The target was a putative acetyltransferase from Cyanophyceae.

Target sequence: MTKPQWATLSTEFIAQARQHLHYQAFVAEVAGTIVGSAGGQRFDGLYPWIFSYSDRQYGYIWGIYVEPDYRHRGIATRLTQLTVEHLRGIGCTRVVLNAAPKARPLYQRLGFIDSNLMQLDLNETKLP

Starting minibinder sequence: MKKDYSNYLIIESPKKGFVFVRLPEGSTAEKTIKELKLGKDIIVYSAYTSKEFVEEFLKELNR

Computed backbone of the complex, before any changes:
């Protein structure tokens, strides 16, 4: 599988996200090696457009990753800050992300707080 | 026009704050760092983006 369908779909998503959602990624590099990345875009999925007020312009950060050997150098913090400033610059008033449990302290130090979002796994066999 | 994307290095300078350096076509961040004499072990951040983004983003970083 030298060219799987998911790679083609990801390329098409990113092209549309750049055009319509202001997708932007940032990469961290040391001595010619990519050691981390992060990305962010507008996120219109929390509210229908008719209820999107000036204080509810959401951005979404995803794909924050730093290679294990390069952690604890502030790279993830800087990548997150760069992505947040991009989202601020395009007019977002709030930013959301899904935090891995071990990464929560990093985001909390940057000022992220928990929200009231809940999720249900629809692959479950039935409701109670 | 606003769709002309290139790779840009994002460099924190002690004296200038954040600056962006456009990477020439076919070049690499490592080659550019060497040419700028910045030390090969520094942490460099980059973005594949447009000139318009760079101009607006610098305003946000330096506000």
């Amino acid at each position: 599988m030298t060219k799987p369908q998911w790679a083609t779909l990801s390329t098409e998503f990113i092209a549309q996200a750049r055009q319509h959602l202001h997708y932007q990624a940032f990469v961290a590099e040391v001595a010619g090696t990519i050691v981390g990345s992060a990305g962010g875009q507008r996120f219109d999925g929390l509210y229908p457009w008719i209820f999107s007020y000036s204080d509810r312009q959401y951005g979404y950060i995803w794909g924050i990753y730093v290679e294990p050997d390069y952690r604890h150098r502030g790279i993830a913090t800087r990548l997150t800050q760069l992505t947040v400033e991009h989202l601020r610059g395009i007019g977002c008033t709030r930013v959301v992300l899904n935090a891995a449990p071990k990464a929560r302290p990093l985001y909390q130090r940057l000022g992220f707080i928990d929200s009231n979002l809940m999720q249900l796994d629809l692959n479950e066999t039935k409701l109670p | 026009m606003k769709k002309d994307y290139s790779n840009y290095l994002i460099i924190e300078s002690p004296k200038k704050g954040f600056v962006f350096v456009r990477l020439p076509e076919g070049s690499t961040a490592e080659k550019t760092i060497k040419e700028l004499k910045l030390g090969k072990d520094i942490i460099v951040y980059s973005a594949y983006t447009s000139k318009e983004f760079v101009e607006e983003f610098l305003k946000e970083l330096n506000r």

All structures and outcomes described here were computational predictions, not laboratory measurements.

## Mutant 1: position 45

The first mutant carried isoleucine in place of Tyr45, which lay on the binder's third strand against target Ala28, Arg78, Leu79 and Leu82. Predicted affinity fell sharply relative to the starting design, which remained the current lead. Isoleucine kept those partners and added target Phe26, but binder Ile43 lost target Val30 and Arg73. A short, branched side chain probably filled this site between strand and helix less well than a flat ring.

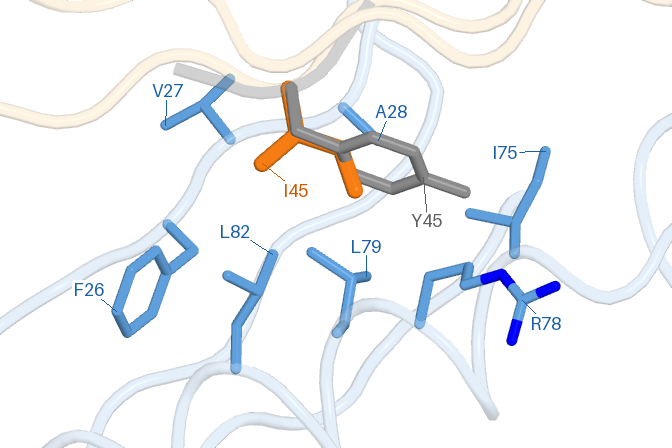
Isoleucine (orange) in place of Tyr45 (gray), with target residues including Ala28, Arg78, Leu79 and Leu82 in blue. The close-ups each come from a single predicted structure, whose polar contacts are dashed; the discussion ignores those that don't recur across predictions.

## Mutant 2: position 45

Leucine in place of Tyr45 probed the same largely hydrophobic site. The mutant was classified as strongly affinity-reducing in the prediction. No reliable bound arrangement emerged, again suggesting that hydrophobicity alone could not substitute for the ring.

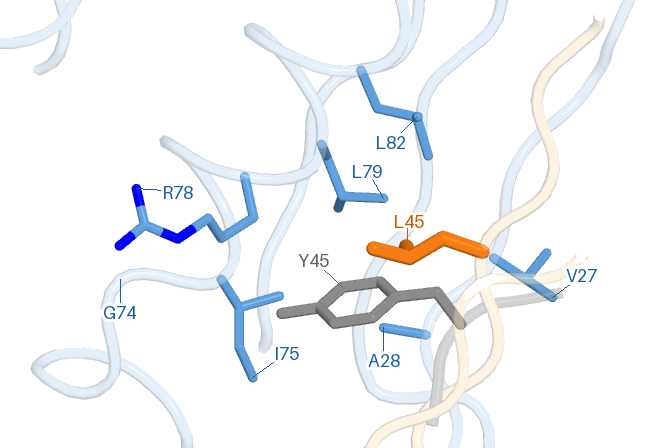
Leucine in place of Tyr45, near target Ala28, Arg78, Leu79 and Leu82.

## Mutant 3: position 43

Leucine was put in place of Ile43, a third-strand residue resting against target Val30, Arg73 and Ile75. The replacement weakened predicted binding. Leucine retained Val30 and Ile75 but missed Arg73. Isoleucine's β-branched shape may have better suited both the strand and this patch.

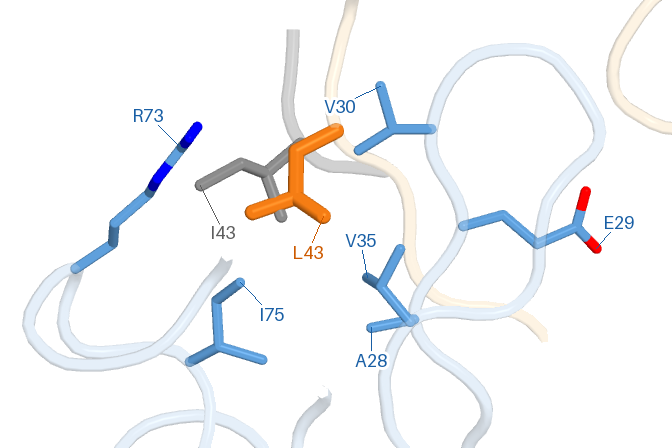
Leucine in place of Ile43, with target Val30, Arg73 and Ile75.

## Mutant 4: position 44

This mutant had arginine in place of Val44, whose backbone hydrogen-bonded to that of target Glu29. Computed affinity showed a steep decline from the current lead. Despite the prospect of a salt bridge, the complex could not be modelled with confidence. Losing valine, which favors β-structure, may have unsettled the pairing of binder and target strands.

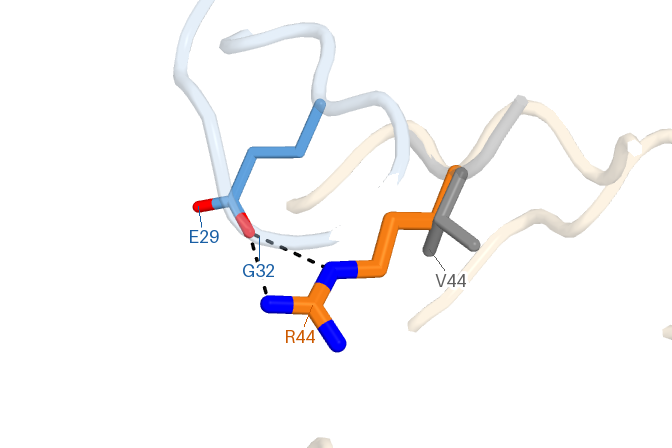
Arginine in place of Val44, beside target Glu29 and Gly32.

## Mutant 5: position 18

Aspartate was introduced in place of Phe18, which lay against target Arg78 from the binder's second strand. Predicted affinity fell. Aspartate formed a salt bridge with Arg78, but the binder shifted, gaining contacts with target Leu82 and Ala25 while binder Phe53 left target Phe26 and His86. The charge pair apparently did not compensate for the lost ring and the rearrangement.

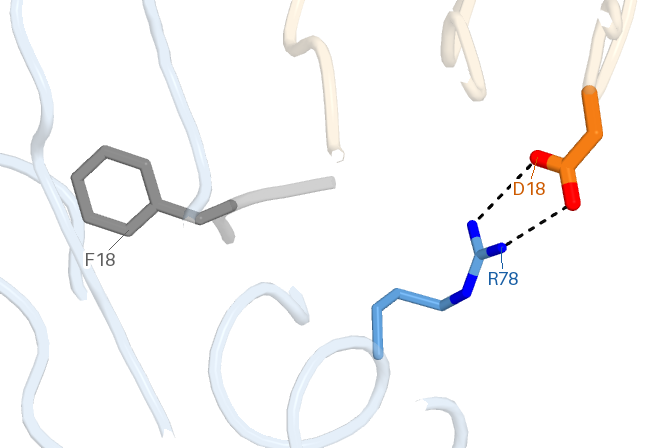
Aspartate in place of Phe18 near target Arg78, with the previous binder superposed on the new pose.

## Mutant 6: position 29

Tyrosine in place of Ala29 enlarged a first-helix residue that only grazed target Glu29. The prediction classed this mutant as affinity-reducing. Tyrosine reached target Glu29 and Gly32, but binder Glu30 lost target Gly32 and binder Phe53 lost target Phe26. The added bulk may have displaced more useful packing.

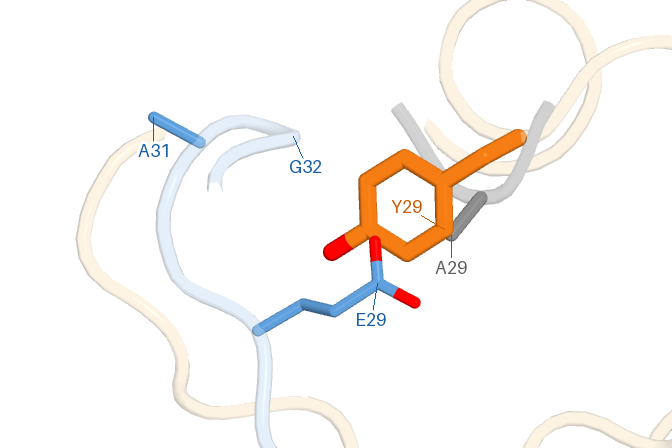
Tyrosine in place of Ala29, with target Glu29, Ala31 and Gly32.

## Mutant 7: position 40

Aspartate in place of Lys40 reversed the charge of a binder loop residue whose backbone hydrogen-bonded to target Ala31. The replacement improved predicted binding, and the mutant became the current lead. Asp40 made no persistent target contact, while binder Glu60 gained packing with target Glu85 and binder Glu30 lost Gly32. These contacts did not explain the improvement, which may have arisen from loop conformation or overall charge.

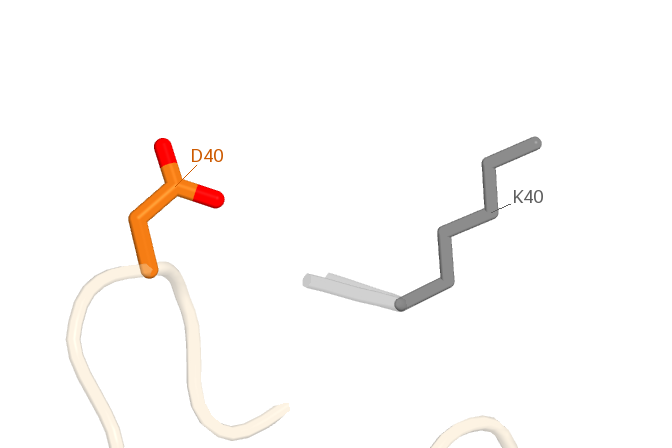
Aspartate in place of Lys40, with the previous binder superposed on the new pose and no target residue near enough to draw.

## Mutant 8: position 49

Valine in place of Thr49 removed a hydroxyl from a third-strand residue that, in the current lead, only brushed target Gln24. Modelled affinity declined. Valine gained packing against target Phe26, yet this position may have preferred a polar group; threonine had hydrogen-bonded to Gln24 in the starting design.

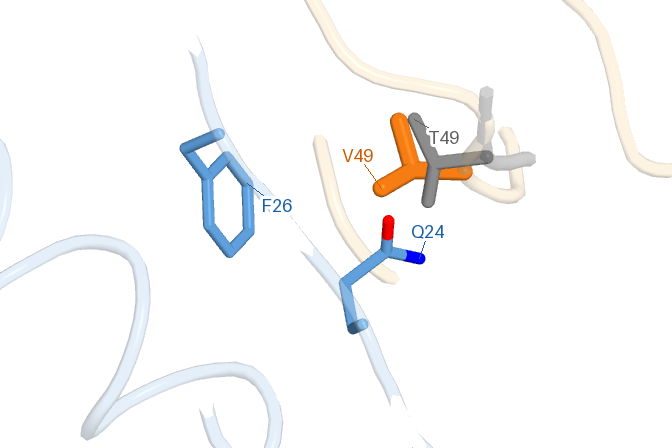
Valine in place of Thr49, with target Gln24 and Phe26.

## Mutant 9: position 45

Phenylalanine in place of Tyr45 removed the hydroxyl from the ring contacting target Ala28, Arg78, Leu79 and Leu82. Predicted affinity stayed about level, and the current lead was kept. All of these contacts persisted, implying that the ring mattered and the hydroxyl was dispensable.

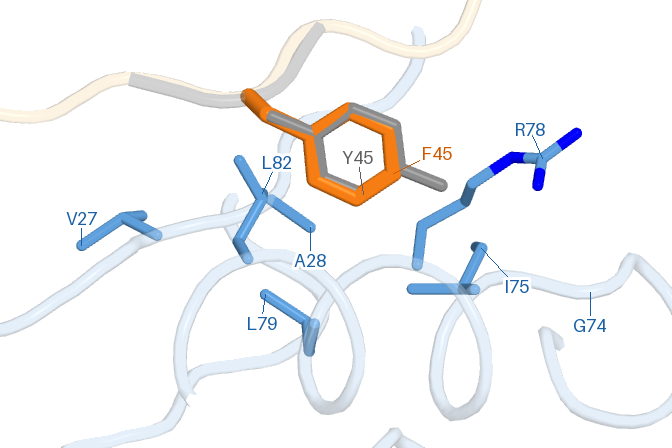
Phenylalanine in place of Tyr45, among target Ala28, Arg78, Leu79 and Leu82.

## Mutant 10: positions 45, 47 and 61

This mutant combined leucine in place of Tyr45, arginine in place of Ala47 and methionine in place of Leu61. Tyr45 occupied the site around target Leu79, Ala47 rested on target Phe26, and Leu61, in the second helix, skimmed target Arg78 and Gln81. The combination was predicted to be strongly affinity-reducing. No dependable pose was found. Leu45 had done the same alone and could have sufficed, so the other replacements could not be judged.

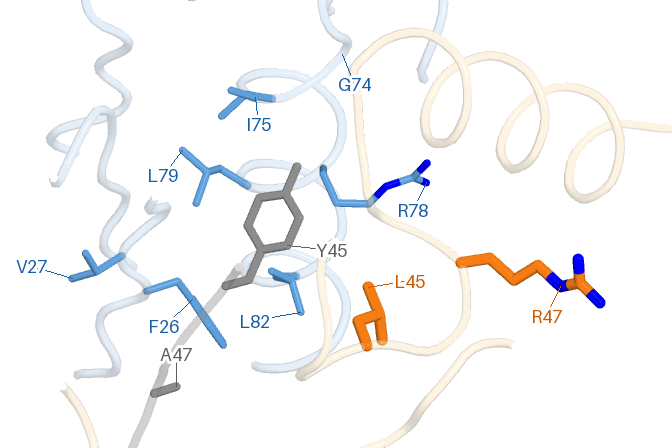
Leucine in place of Tyr45 and arginine in place of Ala47, superposed on the earlier design's pose near target Phe26, Arg78, Leu79 and Leu82.

## Mutant 11: position 61

Histidine was placed at the position of Leu61, which lightly touched target Arg78 and Gln81. This had essentially no effect on predicted binding and was not retained. Histidine packed against target Gln81 and Glu85 and hydrogen-bonded to the latter, while binder Glu60 lost its packing there. The gain and loss may have cancelled.

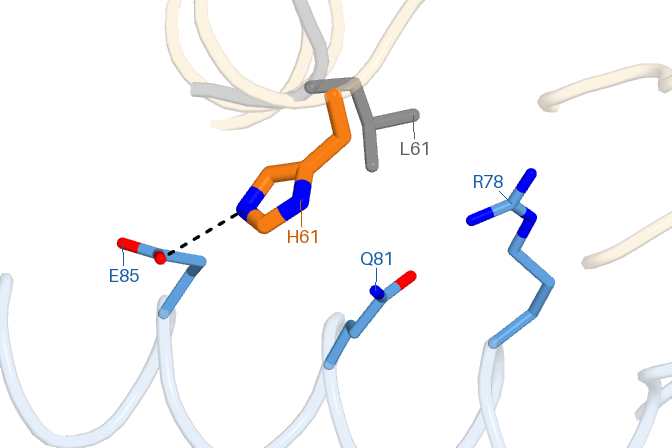
Histidine in place of Leu61, with target Arg78, Gln81 and Glu85.

## Mutant 12: position 42

Alanine in place of Ile42 shortened a loop residue in marginal contact with target Glu29 and Val30. Computed affinity improved over the current lead, which this mutant succeeded. Alanine only grazed those residues and target Ala31, but binder Glu30 regained target Gly32. The smaller side chain possibly let the binder settle against this target loop.

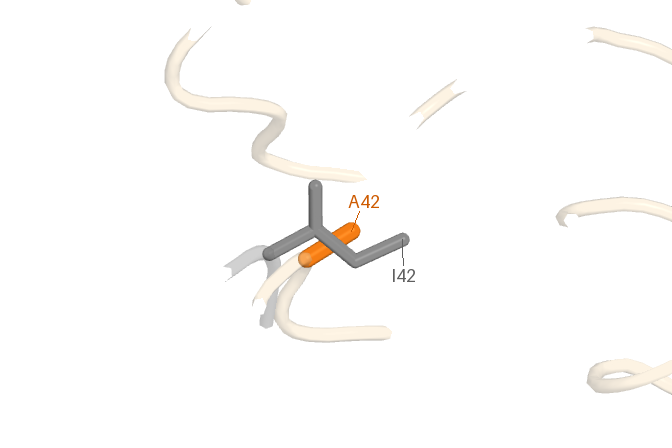
Alanine in place of Ile42, with no target residue near enough to draw.

## Mutant 13: position 61

Valine was tested in place of Leu61, which now packed against target Arg78. Predicted affinity remained about level, leaving the current lead unchanged. Valine made only glancing contact with target Arg78 and Gln81, suggesting that packing from this position contributed little.

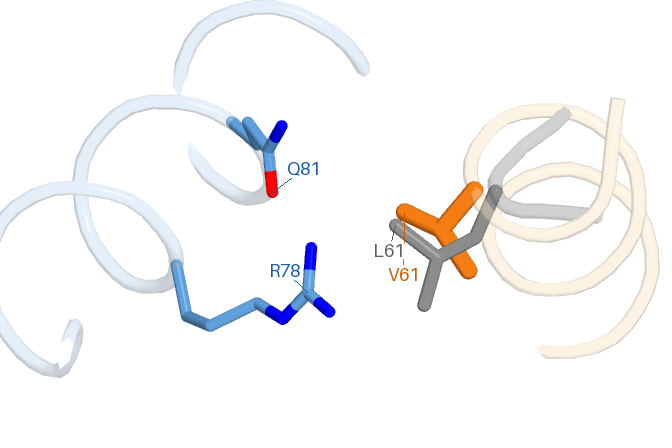
Valine in place of Leu61, near target Arg78 and Gln81.

## Mutant 14: position 12

Aspartate in place of Glu12 shortened the first-strand side chain that formed a salt bridge with target Arg78. The mutant was classified as affinity-neutral in the prediction and set aside. Aspartate held no lasting target contact, so the bridge appeared dispensable, perhaps because water competed for the charges.

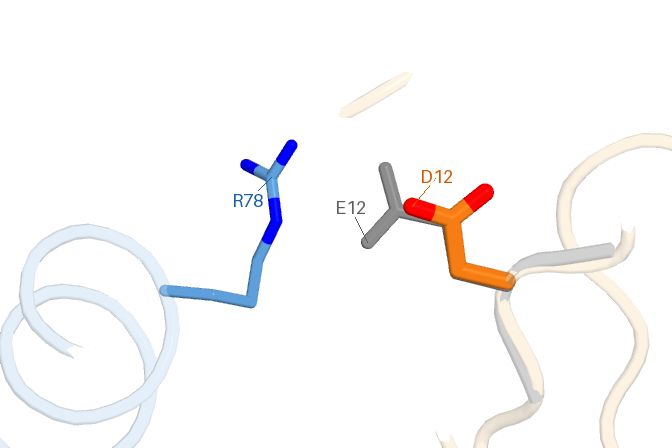
Aspartate in place of Glu12, near target Arg78.

## Mutant 15: positions 18, 45 and 61

Tryptophan in place of Phe18, phenylalanine in place of Tyr45 and valine in place of Leu61 were introduced together. All three original residues contacted target Arg78, and Tyr45 also met Ala28, Leu79 and Leu82. The combination improved predicted binding and became the current lead. Trp18 and Phe45 kept their predecessors' partners, while Val61 only skimmed Arg78 and Gln81. Phe45 and Val61 had each been neutral alone, making broader coverage of Arg78 by tryptophan a plausible explanation, but Trp18 was never tested separately and a joint effect remained possible.

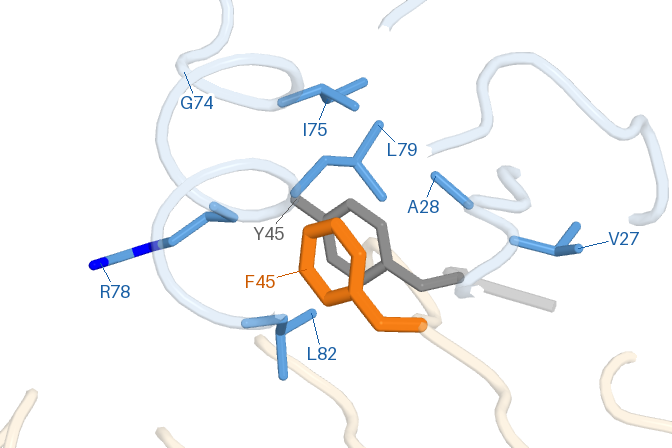
Phenylalanine in place of Tyr45 in the triple mutant, with target Ala28, Arg78, Leu79 and Leu82.

## Mutant 16: position 53

Valine was put in place of Phe53, a second-helix residue contacting target Phe26, Leu82, Glu85 and His86. Modelled affinity showed no clear departure from the current lead, which was retained. Valine kept only Glu85 and His86, and binder Phe45 lost Leu82, Glu12 lost Arg78 and Glu60 lost Glu85. New contacts may have compensated: binder Tyr5 and Thr49 reached target His86, and binder Ile10 reached target Leu82.

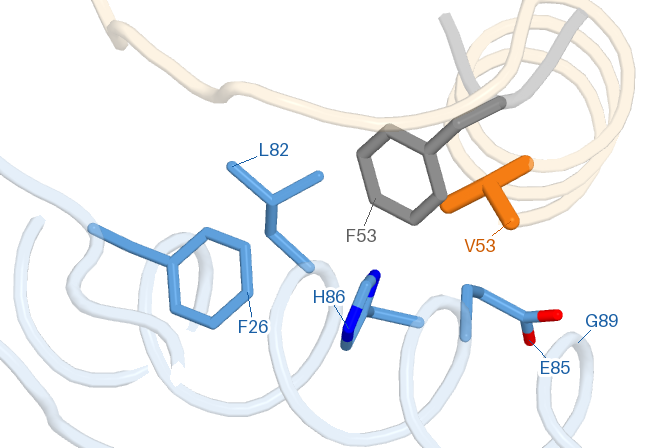
Valine in place of Phe53, with target Phe26, Leu82, Glu85 and His86.

## The final design

Mutant 15 was the best design overall, with a confidently modelled interface and predicted binding far better than at the start. It carried Trp18, Asp40, Ala42, Phe45 and Val61.

Final sequence: MKKDYSNYLIIESPKKGWVFVRLPEGSTAEKTIKELKLGDDAIVFSAYTSKEFVEEFLKEVNR

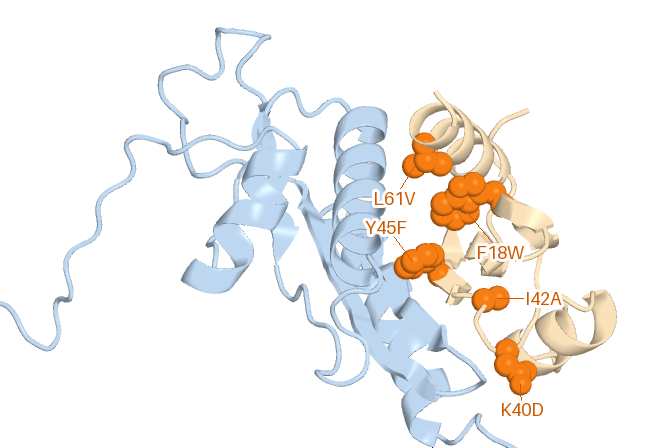
The final complex, with the target in pale blue, the binder in pale orange and side chains differing from the start as orange spheres.

The predictions favored a binder whose third strand paired through Val44 and Ser46 with the backbone of target Glu29 and Val27. Position 45 needed an aromatic ring, tyrosine or phenylalanine, against target Ala28, Arg78, Leu79 and Leu82. Isoleucine was preferred at 43, against target Val30 and Ile75, as were valine at 44, threonine at 49 and an aromatic residue at 18 against target Arg78. In the binder loop, aspartate at 40 and alanine at 42 were favored despite little direct contact. Binder Phe53 and Phe57 covered the target helix around Leu82 and Glu85, although position 53, like 12 and 61, tolerated the replacements tested singly.

The predictions argued against leucine or isoleucine at 45, arginine at 44, aspartate at 18 and tyrosine at 29. A new salt bridge or additional packing did not by itself signal stronger predicted binding.